# Editing an antibody Fv against a Fibrobacter methyltransferase

The target was a class I SAM-dependent methyltransferase from an unclassified Fibrobacter, or possibly one domain of it. The site combined a leucine-rich helical surface with neighbouring strands and loops carrying both nonpolar and charged side chains.

Target sequence: MDNAFDVVVIANALHIIPEPSKALAEIRRVLKDDGILIAPNFIFPADGKRNLWQKLLSLVGVRFAHEWTEDEYKSFLKGNGWTITENCVIKVRIDLAYVECRK

Starting Fv: VH: EVQLVQSGAEVKKPGSSVKVSCKASGYTFIYFDMHWVRQAPGQGLEWIGEIFPFFDETKYNQKFKDRATLTVDKSTSTAYMELSSLRSEDTAVYYCARSPFLPVLNEGEVWGQGTLVTVSS VL: DIQMTQSPSSVSASVGDRVTITCKASQSIYLALAWYQQKPGKSPKLLIYKLFNLQSGVPSRFSDSGSGTDFTLTISSLQPEDFATYFCQQFNGYQLTFGGGTKVEIK

In silico complex, binder last:
Amino acid sequence: MDNAFDVVVIANALHIIPEPSKALAEIRRVLKDDGILIAPNFIFPADGKRNLWQKLLSLVGVRFAHEWTEDEYKSFLKGNGWTITENCVIKVRIDLAYVECRK
Amino acid sequence: EVQLVQSGAEVKKPGSSVKVSCKASGYTFIYFDMHWVRQAPGQGLEWIGEIFPFFDETKYNQKFKDRATLTVDKSTSTAYMELSSLRSEDTAVYYCARSPFLPVLNEGEVWGQGTLVTVSS
Amino acid sequence: DIQMTQSPSSVSASVGDRVTITCKASQSIYLALAWYQQKPGKSPKLLIYKLFNLQSGVPSRFSDSGSGTDFTLTISSLQPEDFATYFCQQFNGYQLTFGGGTKVEIK
Repeated sequence: MDNAFDVVVIANALHIIPEPSKALAEIRRVLKDDGILIAPNFIFPADGKRNLWQKLLSLVGVRFAHEWTEDEYKSFLKGNGWTITENCVIKVRIDLAYVECRK
Repeated sequence: EVQLVQSGAEVKKPGSSVKVSCKASGYTFIYFDMHWVRQAPGQGLEWIGEIFPFFDETKYNQKFKDRATLTVDKSTSTAYMELSSLRSEDTAVYYCARSPFLPVLNEGEVWGQGTLVTVSS
Repeated sequence: DIQMTQSPSSVSASVGDRVTITCKASQSIYLALAWYQQKPGKSPKLLIYKLFNLQSGVPSRFSDSGSGTDFTLTISSLQPEDFATYFCQQFNGYQLTFGGGTKVEIK
């Protein structure tokens, strides 16, 4: 249903979805105008360590459809019409961009 | 089956060092962080640090930075925690714990059985 | 360094009771919180990774709520095997820190 939710969480999923903009459009449809999207996602280093992380993920059998840096992920969300209201990087084994958005 | 088996209890004098081992089995050792956590008798949990064997990376609680050393032996899939300049306040059960590589991979969290280290004169 | 303040320090309860445990972080940790259960003489056991929505092998009577600085673990109907000490733990800061623990005792 349209405008049904105050908060939508999509955690650690957009990077594996082949068409993540379609997922964001559906989230936009169901989220209330004053609602919050919480979209944490794994990010890759922007520097030379990127290749090491790609190799590690391949060895453990993990495949990302989208290997975003922090800046690429934020730009992706903004390019899909989302306003970022809060963000930080959480240092887990592969860094996680925690992002809160509004319509 | 994933297991972490720790070395036995130790009694130490103040000023000495202790090295606790944690032998891992049932998984690919170098792909996962190993954490070390301690618990003084009747007290809560205190994080000491972590080591990631794949990148040879360590991170320490600043409280322990100058006294704790985390190492691994990749050939035996064994992690080690060494704590130097022991004090009576270091009396605790020391745990190793393997965290999931990516929690979304549903690999679970595994803890060793604990190693009691007693520091007394 | 992010401090975790856990309350109450202990609670006496009967089987079937609803038990609520709270943790307060000294600064926002967003959703980077975990809950652990520990029985006497045993290693801690992970119950919930809030940020990752992991609750594998954990009974449905355990739930959590909150974000930012204020977090709650609820046991909706206490069972005999739930008498234990519970810890929250944050993983947003450089260093991992635990709450002081809440001992759930039989009344």

All structures, gains, losses and ties described here were computed, not measured. Numbering is sequential along each chain. Antibody residues are marked heavy or light, and unmarked residues belong to the target. Each design was made from the incumbent, the best design up to that point.

## Design 1: heavy V104D and light Y94D

Neither heavy V104 in CDR-H3 nor light Y94 in CDR-L3 had a steady target contact. With both changed to aspartate, the predicted verdict was essentially no change, so the starting Fv stayed. Heavy D104 only grazed N12 and light D94 only grazed K91, probably too little to matter.

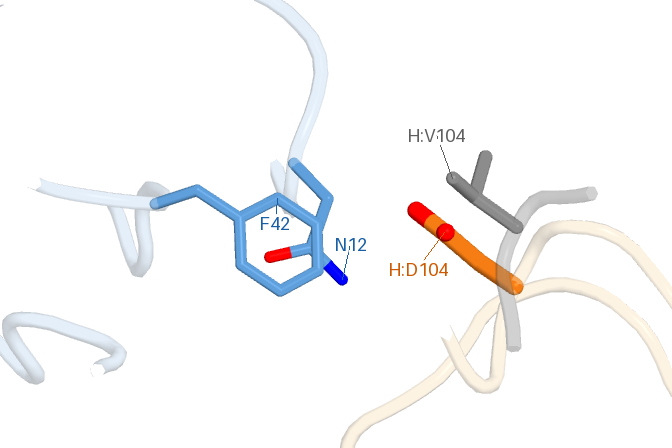
Heavy V104D near target N12 and F42, with the old side chain gray, the new one orange and target residues blue. Throughout, dashed lines are the polar contacts of just the one model drawn; the text follows the consensus of the predictions, so the two can differ.

## Design 2: heavy V104D and light G93T

Heavy V104D was now paired with threonine at light G93, another position without steady contact. This variant improved predicted binding and became the incumbent.

Heavy D104 rested against F42, heavy L102 reached F64, and heavy Y31 gained a backbone hydrogen bond to R93, although two salt bridges to R93 disappeared. CDR-H3 may have settled better onto the aromatic patch. Light T93 made no steady contact, so its part was unclear.

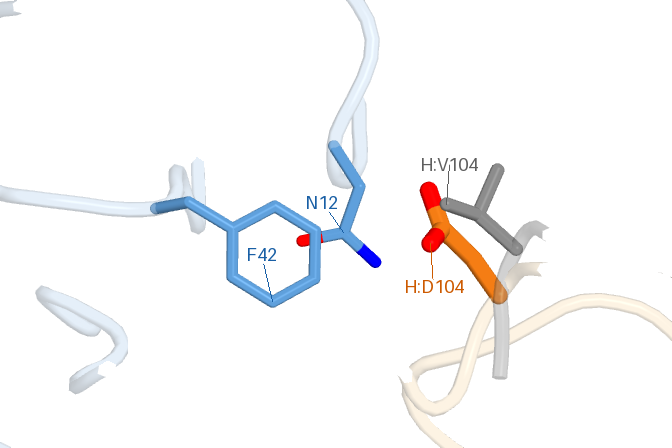
Heavy V104D with target N12 and F42.

## Design 3: heavy Y31M/F32E/F101E/L102M

Heavy Y31 and heavy F101 covered the helix around L56 and V60, heavy F32 brushed R93, and heavy L102 lay against F42, F64 and I94. These edits probably impaired binding severely, according to the prediction, and were dropped.

No reliable pose emerged. Placing glutamate against a greasy helix would plausibly carry a desolvation cost, but the four edits could not be separated.

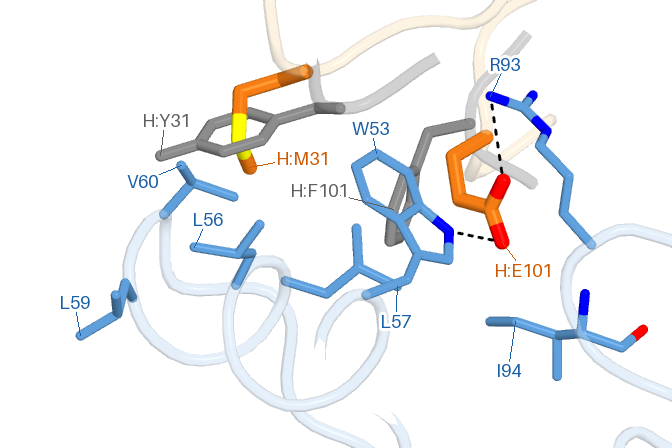
Heavy F101E and heavy Y31M with target residues including L56, L57, V60 and R93.

## Design 4: heavy L102A/D104E

Heavy L102 sat among F42, F64 and I94, while heavy D104 also touched F42. Binding was expected to fall far below that of the incumbent, which stayed.

Heavy E104 kept the F42 contact, but heavy A102 scarcely reached I94 and lost both aromatic partners. Alanine was probably too short to cover this patch, though the longer acid may also have contributed.

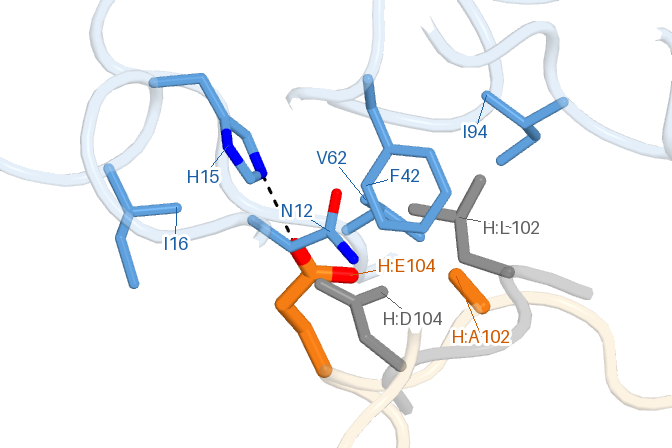
Heavy L102A/D104E near target F42, V62 and I94, with the old binder laid onto the new pose.

## Design 5: heavy F52Y/S99D

Heavy F52 in CDR-H2 contacted L56 and R93, and heavy S99 in CDR-H3 just brushed R93. The computed verdict was impairment, and the pair was discarded.

Heavy Y52 added W53 and heavy D99 made a backbone hydrogen bond to R93, while heavy F54 lost L59. These contacts did not clearly explain the decline; partly burying a new charge was one possible cost.

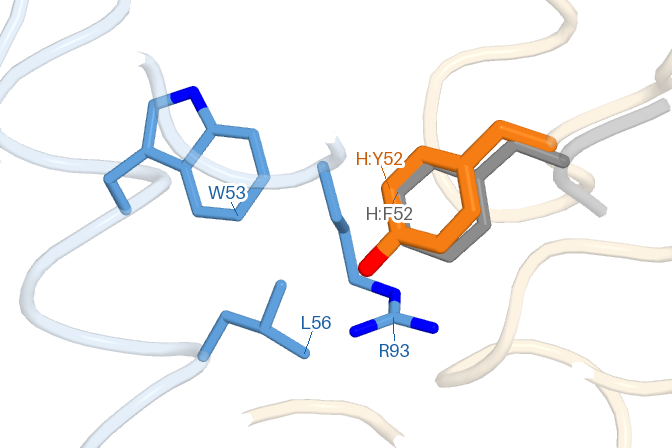
Heavy F52Y with target W53, L56 and R93.

## Design 6: heavy F54M and light L31K

Heavy F54 leaned on helical L56 and L59, and light L31 in CDR-L1 met I38 and Y98 on the strands. The variant sharply reduced predicted binding and was set aside.

The complex could not be modelled with confidence. Losing a ring on the helix, bringing a charge to a hydrophobic strand contact, or both could have been responsible.

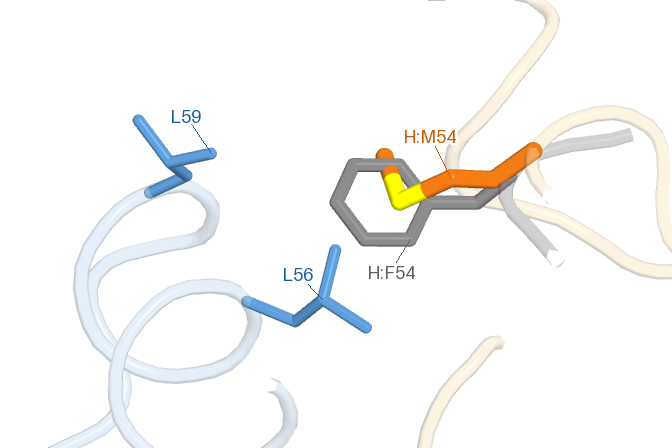
Heavy F54M with target L56 and L59.

## Design 7: heavy F52Y/F101P

Heavy F52 touched L56 and R93. Heavy F101 spanned L56, L57, V60, V62 and R93, with a backbone hydrogen bond to that arginine. The pair was predicted to improve binding and became the incumbent.

Heavy Y52 kept only R93 and heavy P101 only L56 and V60, but heavy F55 gained L56 and R93, and heavy L102 gained L57. Proline, flanked here by two others, may have stiffened CDR-H3 in a useful shape while keeping it nonpolar.

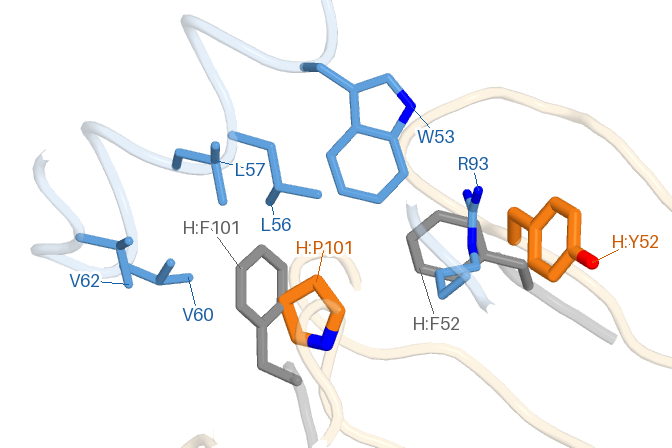
Heavy F52Y/F101P with target W53, L56, L57, V60, V62 and R93.

## Design 8: heavy Y31F/P103Y

Heavy Y31 in CDR-H1 covered L56, L59 and V60, and heavy P103 nestled against F42 and V92. Binding was expected to drop steeply, so the incumbent held.

Heavy F31 kept the same partners. Heavy Y103 instead lay against L57, V60, V62 and F64, while heavy P101 lost L56 and heavy L102 lost L57. The bulky ring probably displaced its loop neighbours, though the lost hydroxyl at heavy position 31 might also have mattered.

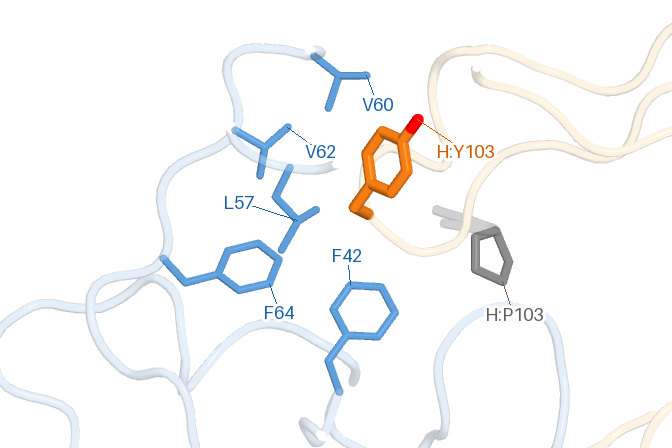
Heavy P103Y with target F42, L57, V60, V62 and F64, the old binder overlaid on the new pose.

## Design 9: heavy Y31F/P101I and light L51I/T93W

Heavy Y31 and heavy P101 shared L56 and V60. Light L51 in CDR-L2 touched P40 and L96 and made a backbone hydrogen bond to N12, while light T93 skimmed K91. The predicted verdict was weaker binding, and nothing was kept.

Both heavy positions retained their helix contacts, and light W93 still only skimmed K91. Light I51 lost N12 and P40, suggesting that a beta-branched residue fitted poorly there.

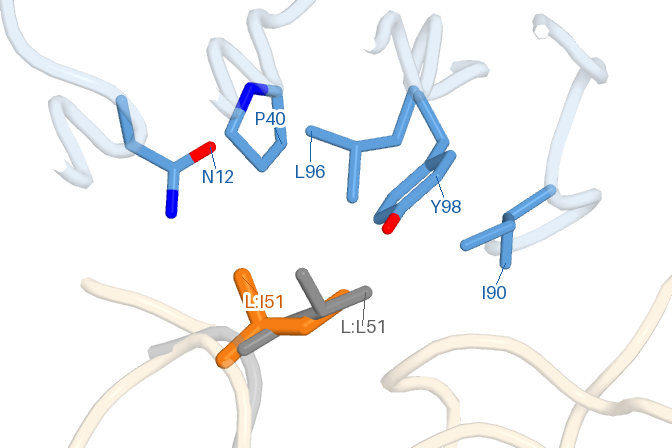
Light L51I with target residues including N12, P40 and L96.

## Design 10: heavy Y52F and light N92L

Heavy Y52 rested on R93, and light N92 hovered at the edge of the strand from C88 to K91. The variant did essentially nothing to predicted binding, leaving the incumbent in place.

Light L92 settled onto I90, and heavy F52 exchanged R93 for W53 and L56. Heavy L102 lost I94 and heavy D104 lost F42, so gains and losses may have cancelled.

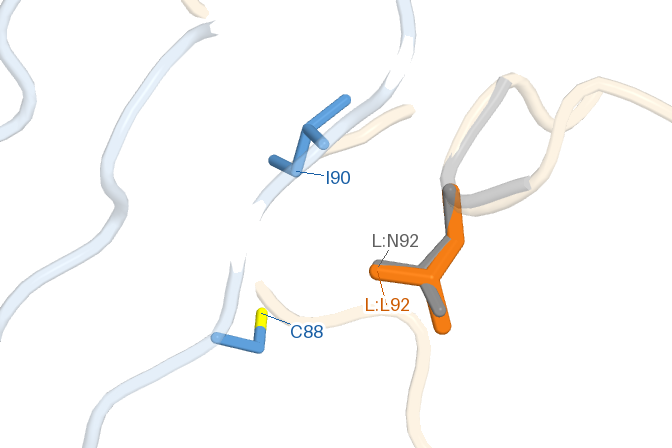
Light N92L with target C88 and I90.

## Design 11: heavy F32Y/E50D and light N92L/Y94D

Heavy F32 and heavy E50 had no steady contacts, while light N92 and light Y94 only grazed the strand around K91. Together the edits were predicted to improve binding, and all four entered the incumbent.

Only light L92 gained a firm contact, with I90. Elsewhere, heavy S99 and heavy P100 engaged R93 as heavy D33 lost its salt bridge. Leucine suited the nonpolar I90, but both light edits had appeared in ties, so the benefit probably depended on the combination.

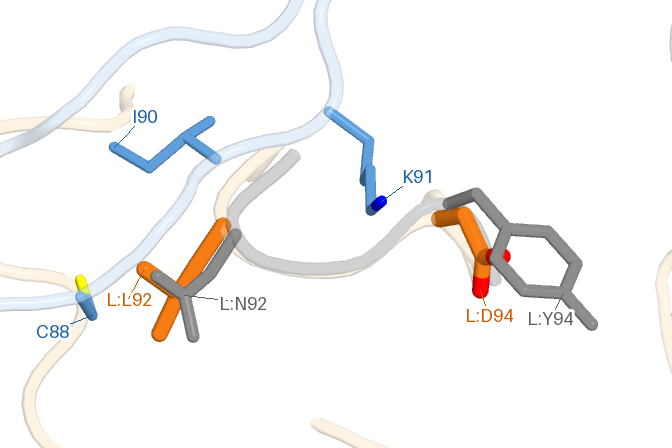
Light N92L/Y94D with target C88, I90 and K91.

## Design 12: heavy F55I/S99Q and light F91V/L92W

Heavy F55 covered L52, W53 and L56, and heavy S99 touched R93. Light F91 and light L92 shared I90, with the former also reaching V92. Binding was expected to decrease greatly, and the edits were rejected.

There was no trustworthy pose to inspect. Shrinking two aromatic residues while enlarging two other contacting residues plausibly spoiled the fit.

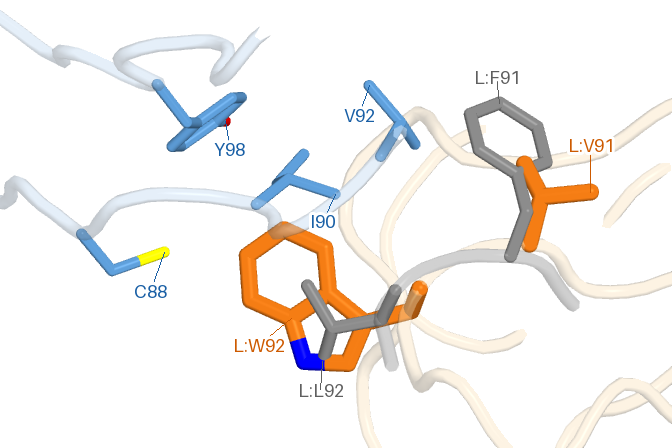
Light F91V/L92W with target C88, I90, V92 and Y98.

## Design 13: heavy Y52F/S99T

Heavy Y52 now contacted L56 and R93, and heavy S99 touched R93. The computed verdict was no real change, so the incumbent remained.

Heavy F52 kept both partners, whereas heavy T99 had none. Heavy D33, heavy D50 and heavy E57 formed salt bridges to R93, and heavy P100 lost its hydrogen bond. The arginine could apparently be held in different ways to similar effect.

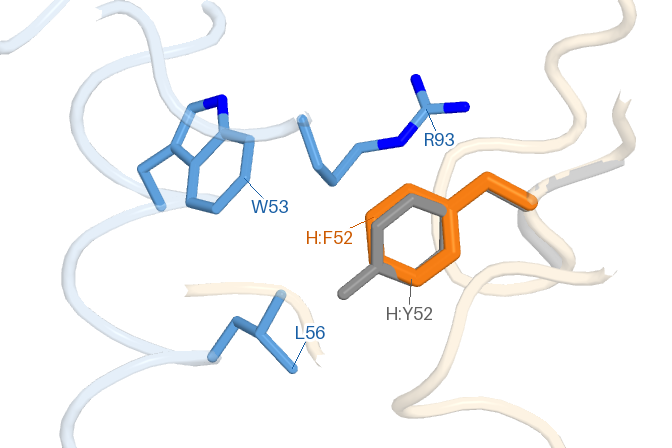
Heavy Y52F with target W53, L56 and R93.

## Design 14: heavy F55Y and light L51T

Heavy F55 lay against L52, W53 and L56. Light L51 touched P40 and Y98 and had its backbone hydrogen bond to N12. The pair was predicted to impair binding severely and was dropped.

The pose was too uncertain to read. Both edits put hydroxyls at largely nonpolar contacts, and threonine also shortened and beta-branched the light-chain residue, any of which could have hurt.

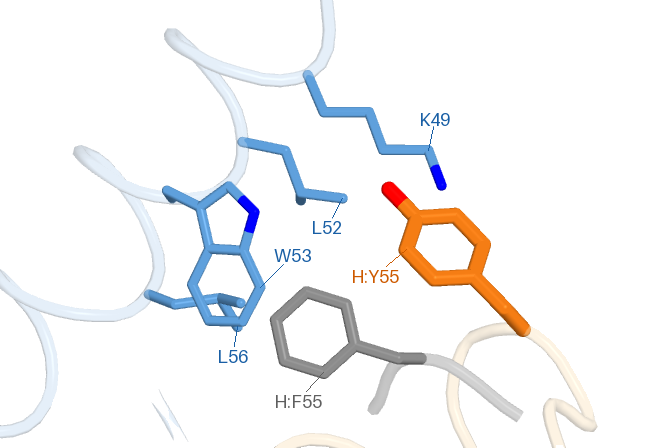
Heavy F55Y with target K49, L52, W53 and L56.

## Design 15: heavy Y52Q and light Y30H

Heavy Y52 met L56 and R93, while light Y30 lay across E86, C88 and Y98 and hydrogen-bonded to E86. Binding was expected to stay about level, and the incumbent was retained.

Heavy Q52 kept R93, and light H30 kept E86 and Y98 without the hydrogen bond. New salt bridges from heavy D33 and heavy D50 to R93 may have offset the losses.

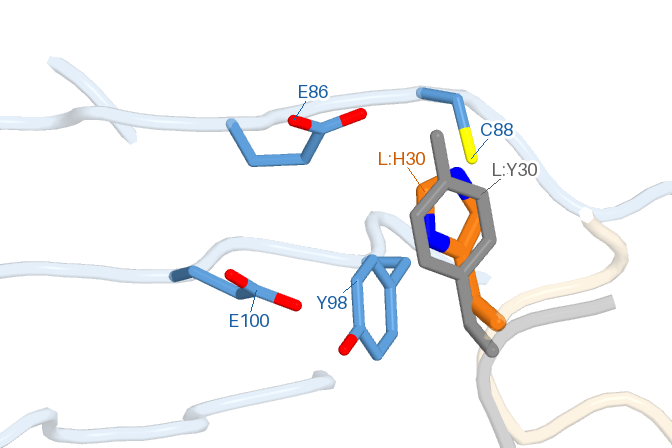
Light Y30H with target E86, C88, Y98 and E100.

## The resulting Fv and what the target wants

Design 11 was the overall best, with a confident modelled interface and far better predicted binding than the start. It carried heavy F32Y/E50D/F52Y/F101P/V104D and light N92L/G93T/Y94D.

Final Fv: VH: EVQLVQSGAEVKKPGSSVKVSCKASGYTFIYYDMHWVRQAPGQGLEWIGDIYPFFDETKYNQKFKDRATLTVDKSTSTAYMELSSLRSEDTAVYYCARSPPLPDLNEGEVWGQGTLVTVSS VL: DIQMTQSPSSVSASVGDRVTITCKASQSIYLALAWYQQKPGKSPKLLIYKLFNLQSGVPSRFSDSGSGTDFTLTISSLQPEDFATYFCQQFLTDQLTFGGGTKVEIK

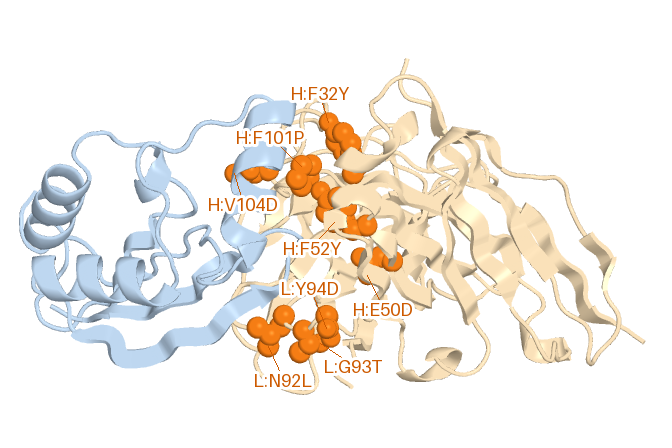
The whole final complex, with the target pale blue, the binder pale orange and side chains differing from the start as orange spheres.

The predictions favored broad hydrophobic coverage. Aromatic heavy Y31, heavy F54 and heavy F55 covered the helix from L52 to V60. In CDR-H3, compact prolines at heavy positions 101 and 103 flanked heavy L102, whose side chain reached F42, L57, V62, F64 and I94. Light L31 and light L51 met Y98, light F52 lay on F42 and L96, and light F91 and light L92 gave I90 nonpolar partners.

R93 was held by packing and a backbone hydrogen bond, and designs with extra salt bridges to it showed no net predicted gain. Heavy position 52 tolerated phenylalanine, tyrosine or glutamine, and light position 30 accepted histidine.

Because edits came in groups, the warnings are inferences. The predictions favored keeping new charges and hydroxyls off the hydrophobic contacts of heavy F55, heavy P101 and light L31. They also favored leaving the helix-facing rings intact, and avoiding a shorter residue at heavy L102, a bulky one at heavy P103 or a beta-branched one at light L51.